# Interface edits in a minibinder against a pentapeptide repeat protein

The target is a pentapeptide repeat-containing protein from Gammaproteobacteria, possibly one domain of it.

Target sequence: MNSADLSKILEEHKVWITSMHESGSRADLCGANLRGANLRDADLRGADLRGANLRDADLRGADLRDADLRGADLRGADLPDLTFVILGEKYFISITNGEYVRAGCQNHTVEEWRKYSKHEIAEMDGRKALKFYPRLLSIIDFYLGAGEWPDWVKNDGEE

Starting binder, 88 residues: MGKIIKAIRLEFKDSNGEDRVITVYVDEDSNIWVEFEGELYSLEDALPVLEEKGLSIVLVEPRGEIKVLVFSEDDELIPAKVEDVDVN

Backbone model:
């Protein structure tokens, strides 16, 4: 992808963000070749980056909150602070800008993740979600720092 | 496997009290390799091997420091002693 095309996509995306999604266009960078791209300080909030080639890309200072990075290749990329793509889990997990955590198709803020009821987690993917949720909280704690866990998670193994 | 550029060694006790070692390597193409019980695996191939031993690992895409979590089969975080390995 050349830099002129990327710039136009990002300009439309900025309109999409600032209009609260009413005009402009969400950045559709799905499968895009962005190898070595200069995305420093880019506003990529809510962008579709699924399967993008971001090898060696410069994303320092970029805003990736609520962006979809599933399947993206980030080897060698420079990422913004408190931004992590987690490897080794059954669900795709990303943490963006210290604020959003994606687990598969579920993308929520850290604050929201720490406050869900058992019912709300069960509605996401049933028993699989219920079993995985404490592990997700452990991952969040490790990479972003310790925080509150819902009481029902701490007490669930005591029955 | 390309030339290894970074490695860390994790020492821990599993849920049975056994001493375990996992070593994680990153090669020059940013691929991740895992050494366990004397055998070397790609990350993808290591996961089921570890699972059969009641272990799993979680890590971030390497772009500087490697940070690895080890979990038991009960999804409890296992504290590990982490040592950087000299790859020269």
């Amino acid at each position: 992808m050349n830099s002129a095309d990327l710039s136009k996509i990002l300009e439309e995306h900025k309109v999409w963000i600032t209009s609260m999604h009413e005009s402009g266009s969400r950045a559709d960078l799905c499968g895009a070749n962005l190898r070595g791209a200069n995305l420093r300080d880019a506003d990529l909030r809510g962008a579709d980056l699924r399967g993008a080639n971001l090898r060696d890309a410069d994303l320092r200072g970029a805003d990736l909150r609520d962006a979809d990075l599933r399947g993206a290749d980030l080897r060698g990329a420079d990422l913004p602070d408190l931004t992590f793509v987690i490897l080794g889990e059954k669900y795709f997990i990303s943490i963006t800008n210290g604020e959003y955590v994606r687990a598969g198709c579920q993308n929520h803020t850290v604050e929201e993740w720490r406050k869900y009821s058992k019912h709300e987690i069960a509605e996401m993917d049933g028993r699989k979600a219920l079993k995985f949720y404490p592990r997700l909280l452990s991952i969040i704690d490790f990479y972003l720092g310790a925080g509150e866990w819902p009481d029902w998670v701490k007490n669930d193994g005591e029955e | 496997m390309g030339k290894i550029i970074k490695a860390i060694r994790l020492e821990f006790k599993d849920s049975n009290g056994e001493d375990r070692v996992i070593t994680v390597y990153v090669d020059e193409d940013s691929n991740i390799w895992v050494e366990f019980e004397g055998e070397l695996y790609s990350l993808e191939d290591a996961l089921p091997v570890l699972e059969e031993k009641g272990l799993s690992i979680v890590l971030v895409e390497p772009r500087g420091e490697i940070k690895v979590l080890v979990f038991s089969e009960d999804d409890e975080l296992i504290p590990a002693k982490v040592e950087d390995v000299d790859v020269n």

The target site spans a strand (F84 to L87), neighboring loops bearing R55 and R75, and a helical face with R135, I139, F142 and Y143. The binder's fifth strand pairs with the target strand, while its sixth lies against the helical face.

All structures are models, and every statement about binding is a prediction drawn from them, not a measurement. Each mutant is compared with the reference, the best design so far, and its edits are kept only if it replaces that design.

## I32Y, S56D, L59Y

With I32Y, S56D and L59Y, predicted binding is weaker. Binder D56 turns a hydrogen bond with target R135 into a salt bridge, and Y59 retains backbone pairing with target L87. However, the binder's first helix loses its packing on target L87 and G88, which may outweigh the gains.

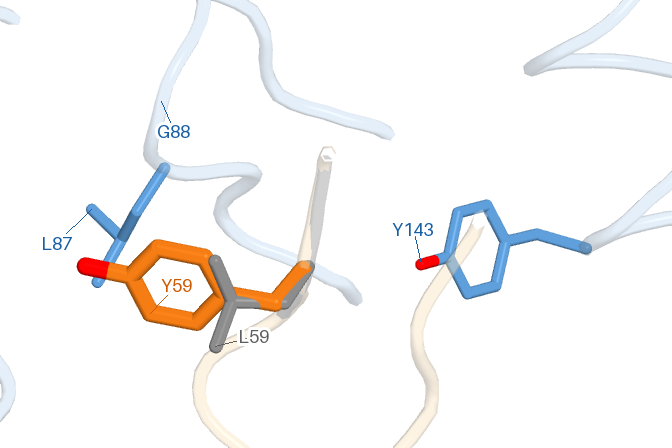
L59Y near target L87, G88 and Y143, with the old side chain gray, the new one orange and target residues blue. Throughout, dashed lines are the polar contacts of just the one model drawn; the description keeps to bonds found in a majority of the models.

## E51M, K67M

The E51M, K67M mutant underperforms badly in silico and cannot be placed reliably on the target. Binder E51 only grazes target K90, whereas K67 lies against target F142 and Y143, making the lysine the likelier loss.

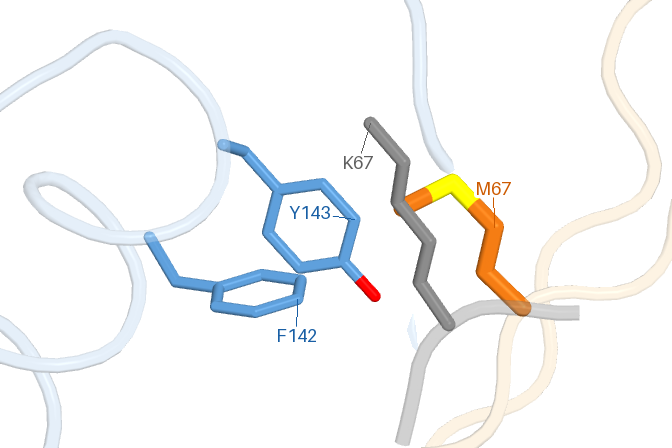
K67M beside target F142 and Y143.

## S30V, L59Y, E61D, V68A

Combining S30V, L59Y, E61D and V68A is computed to be unfavorable. Binder V30 still meets target R75, but Y59 stops packing on target L87. The shorter D61 gives up contact with target L74 and R75 and backbone pairing with V85, plausibly loosening the paired strands.

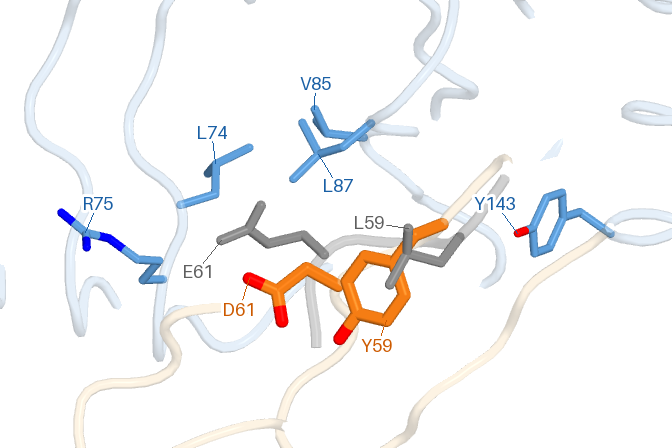
L59Y and E61D with target L74, R75, V85 and L87.

## L47T, V60T, V68L

Computed binding drops sharply with L47T, V60T and V68L, and no dependable complex emerges. The threonines replace binder side chains that rest on target G88 (L47) and on F84 and Y143 (V60). No single edit can be blamed.

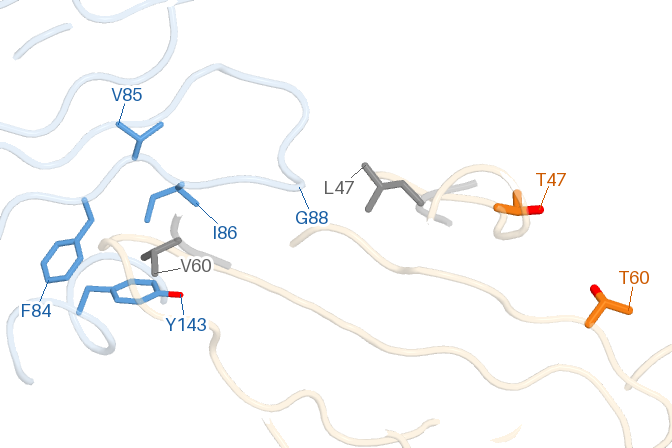
V60T and L47T overlaid on the reference pose, near target F84, G88 and Y143.

## D29T, V60I, E61L, R63W

For D29T, V60I, E61L and R63W, predicted binding is much weaker, and the pose is uncertain. In the reference, binder V60 and E61 run along target F84 and V85. Added hydrophobic bulk in and just after this strand may fit poorly.

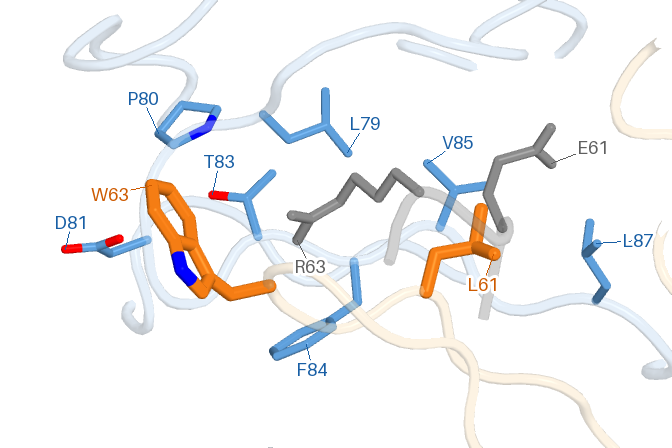
R63W and E61L overlaid on the reference pose, near target L79, D81, F84 and V85.

## L47Q, L69I, F71L

L47Q, L69I and F71L together are computed to be highly unfavorable, leaving no credible placement. Binder L69 covers target I139 and F142, and F71 covers R135 and S138. The replacements stay hydrophobic, so shape may matter here, although L47Q also alters the contact with target G88.

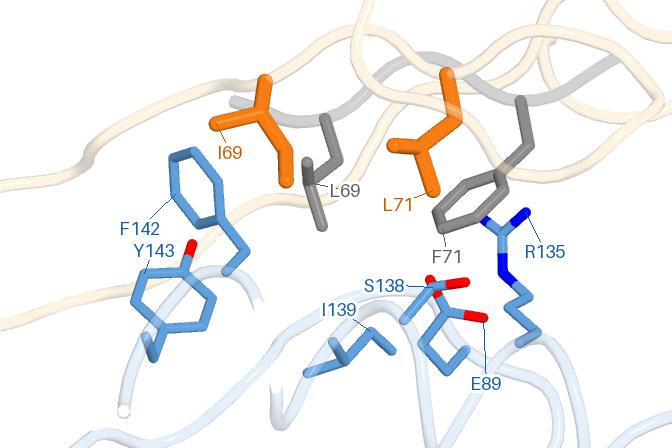
L69I and F71L facing target R135, S138, I139 and F142.

## I57K, V58T, L59A, V60A

The mutant carrying I57K, V58T, L59A and V60A underperforms severely in silico, with no trustworthy binding mode. These consecutive binder residues line the target strand, with V58 also reaching target I139. Removing so much hydrophobic surface at once may be too costly.

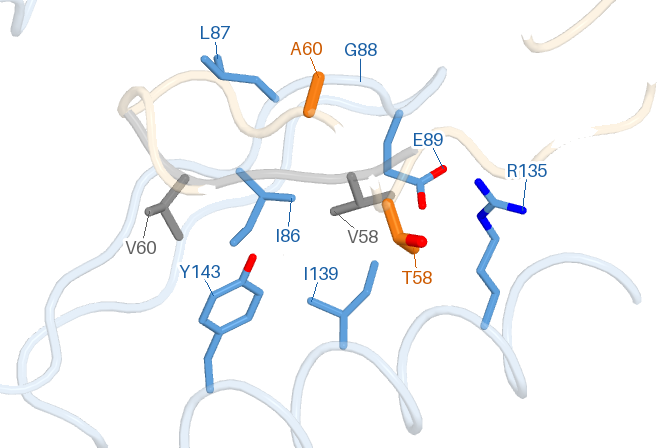
V58T and V60A overlaid on the reference pose, near target I86, E89, I139 and Y143.

## L59A, P62K

With L59A and P62K, computed binding goes up, and this mutant becomes the reference. Binder A59 sheds side-chain packing on target L87 but keeps the backbone pairing. Where proline made no lasting contact, K62 lies along target L79 and F84 and hydrogen bonds to the backbone of P80 and T83. Lysine's long chain and amine tip suit this combination, probably offsetting the contacts that binder E61 loses with target L74, R75 and V85.

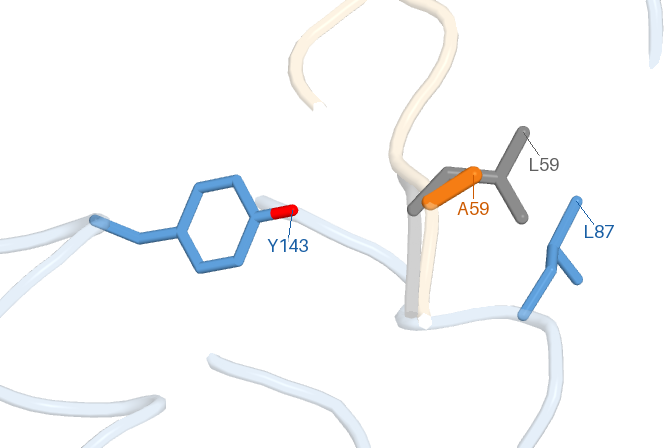
L59A beside target L87 and Y143.

## L43D, V58R, A59W, F71Y

Predicted binding is far weaker with L43D, V58R, A59W and F71Y, and the complex is poorly defined. Charges replace binder side chains that contact target L87 (L43) and I86 and I139 (V58). Burying them would be costly, and tryptophan may crowd the paired strands.

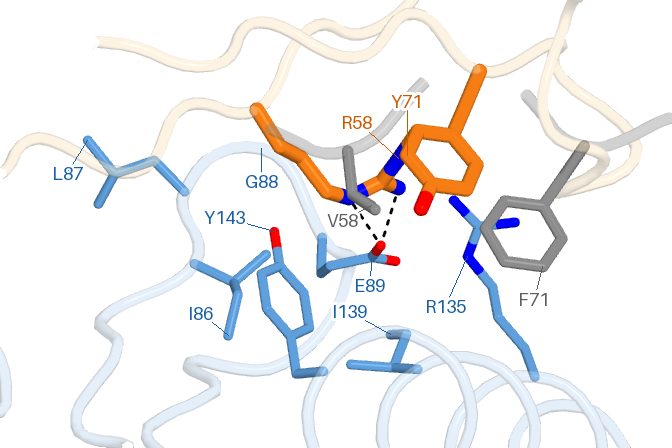
V58R and F71Y near target I86, E89, R135 and I139.

## L43Q, K62M, R63Y, K67M

The set L43Q, K62M, R63Y and K67M is computed to be very unfavorable and yields no reliable pose. Methionine approaches lysine's length but lacks the amine that binder K62 offers the target backbone at P80 and T83. K67M again appears in a large decline, though never alone.

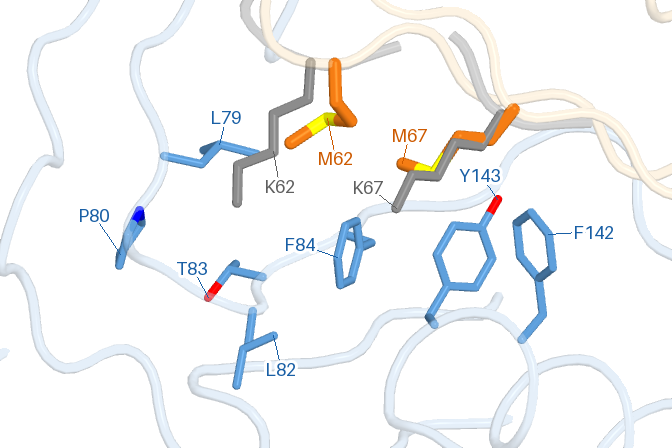
K62M and K67M with target L79, P80, T83, F142 and Y143.

## N31D, I57V, V58T

The N31D, I57V, V58T mutant outperforms the reference in silico and replaces it. Binder D31 converts a hydrogen bond with target R75 into a salt bridge, a plausible source of the gain. V57 remains peripheral, while T58 keeps target I86 and E89 but loses I139. V58T thus proves acceptable in this combination.

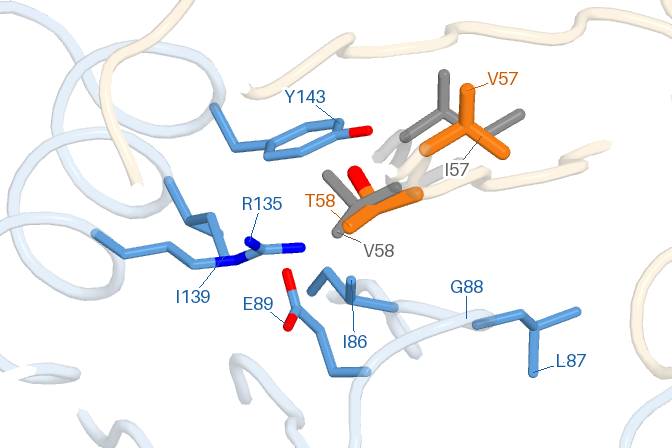
V58T and I57V near target I86, L87, E89 and I139.

## K62D, D75E

Computed binding falls steeply with K62D and D75E. Binder E75 keeps a salt bridge to target R135 and trades the one with K131 for K90. The short, acidic D62 loses all of the lysine's steady contacts, and binder V60 leaves target F84, suggesting that position 62 drives the decline.

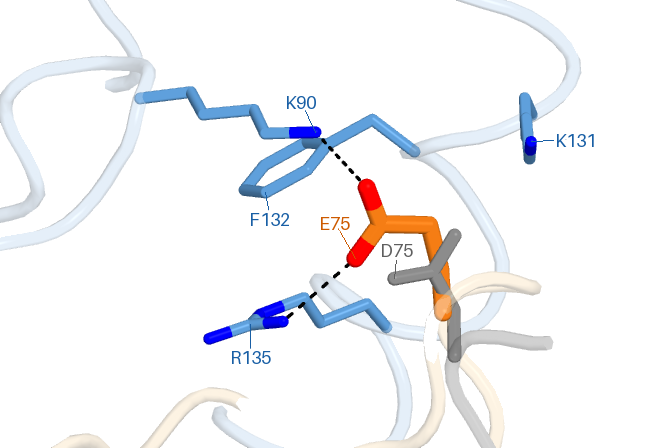
D75E among target K90, K131, F132 and R135.

## L47K, V60S, D75N, D86E

With L47K, V60S, D75N and D86E, predicted binding is stronger, giving a new reference. Binder S60 gives up target F84 but hydrogen bonds to Y143, whose hydroxyl suits a small polar partner. Binder N75 exchanges salt bridges for hydrogen bonds to target R135 and the K131 backbone. K47 still rests on target G88, and E86 makes no lasting contact. The individual contributions are unresolved.

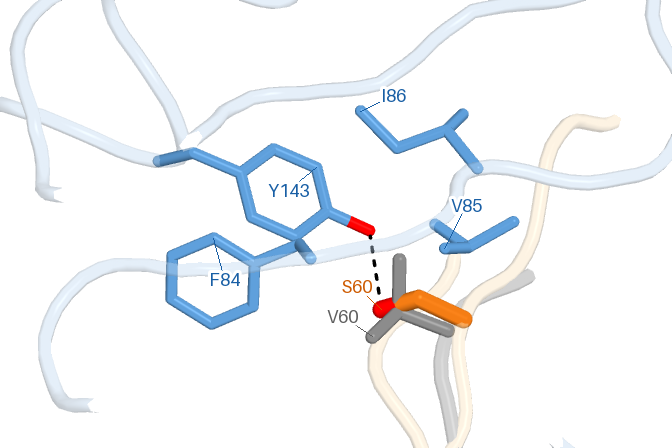
V60S with target F84, V85, I86 and Y143.

## D29S, E73D

D29S and E73D leave computed binding essentially unchanged, so the reference stays. Binder residue 29 bonds to target R55 through its backbone, which serine preserves, and residue 73 has no steady target contact in either form.

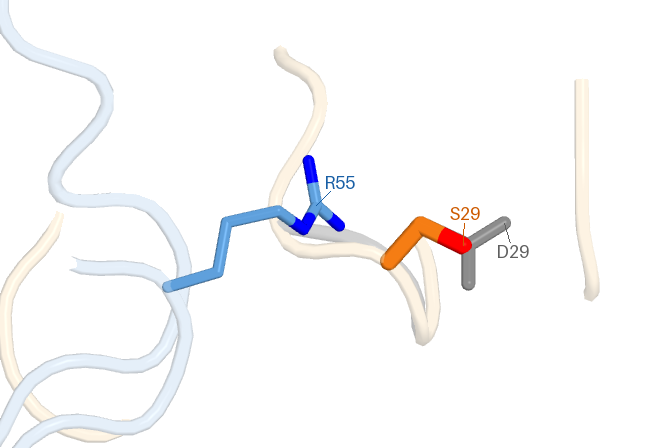
D29S beside target R55.

## L43N, S60I, L77T

The L43N, S60I, L77T mutant underperforms heavily in silico and has no convincing pose. Isoleucine cannot supply the binder S60 side chain's hydrogen bond to target Y143, and asparagine replaces the leucine that covers target L87 and G88. Either could contribute.

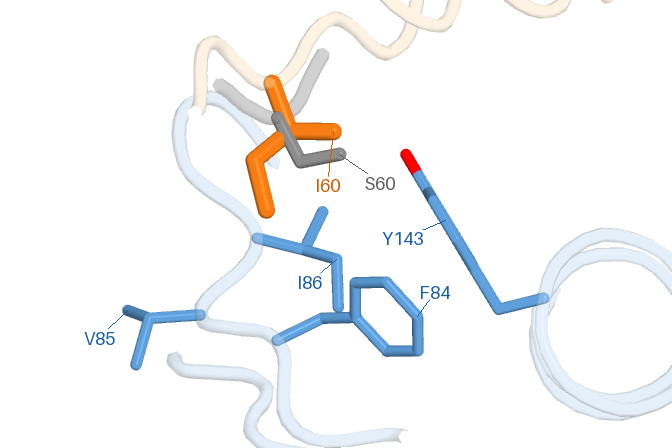
S60I near target F84, I86 and Y143.

## V57I, S60A

V57I with S60A is computed to be unfavorable. Binder residue 57 keeps the same marginal contacts, while A60 loses the hydrogen bond to target Y143 and the packing on I86. Although binder K67 regains a backbone bond to Y143, the result suggests that the serine hydroxyl is useful.

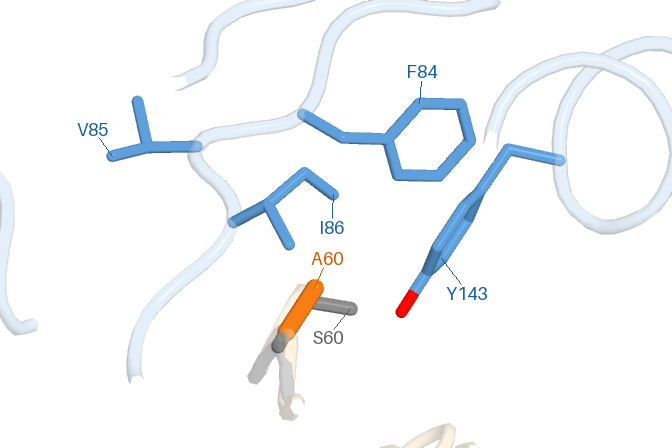
S60A near target F84, I86 and Y143.

## A59L, K62L, F71M

Predicted binding is much weaker with A59L, K62L and F71M, even though binder L59 restores packing on target L87. L62 keeps only target F84, losing L79 and the backbone hydrogen bonds, and M71 loses target S138. Extra hydrophobic contact apparently cannot compensate.

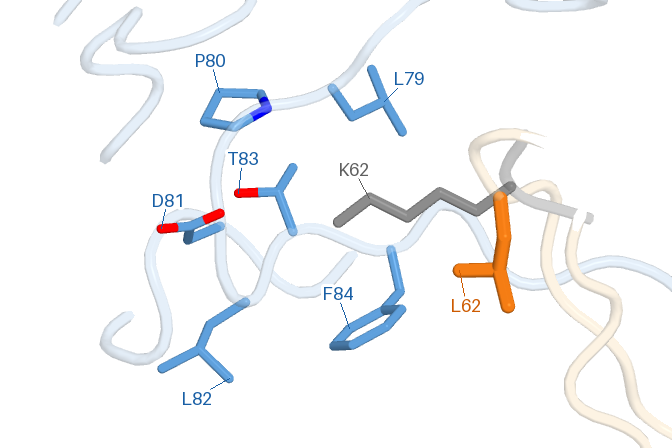
K62L with target L79, P80, T83 and F84.

## Final design

The best design carries N31D, L47K, I57V, V58T, L59A, V60S, P62K, D75N and D86E. Its predicted binding is far stronger than the starting binder's, and its interface is modeled with confidence.

Final sequence: MGKIIKAIRLEFKDSNGEDRVITVYVDEDSDIWVEFEGELYSLEDAKPVLEEKGLSVTASEKRGEIKVLVFSEDNELIPAKVEDVEVN

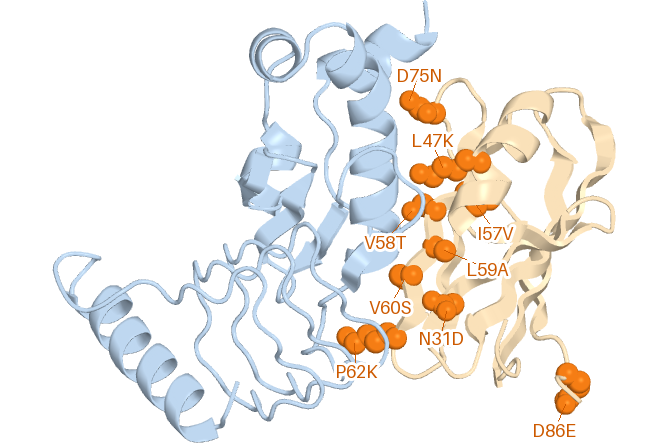
The final complex, with the target pale blue, the binder pale orange and side chains that differ from the start as orange spheres.

## What the target wants

Because edits always come in groups, these preferences are inferences. The predictions favor a binder strand that pairs with target L87, with small side chains at binder positions 58 to 60: threonine, alanine, and a serine that bonds to target Y143. They also favor lysine at 62, reaching past target L79 and F84 to the backbone of P80 and T83, and aspartate at 31, opposite target R75.

On the target's helical face, they favor keeping binder K67, L69 and F71 as packing partners, with polar S56 and N75 meeting target R135. Binder L43 supplies hydrophobic cover for target L87, while positions 29 and 73 tolerate the modest changes tried.

The predictions disfavor aromatic bulk at binder position 59, isoleucine at 60, polar replacements at 43, and removal of the lysine at 62 or 67.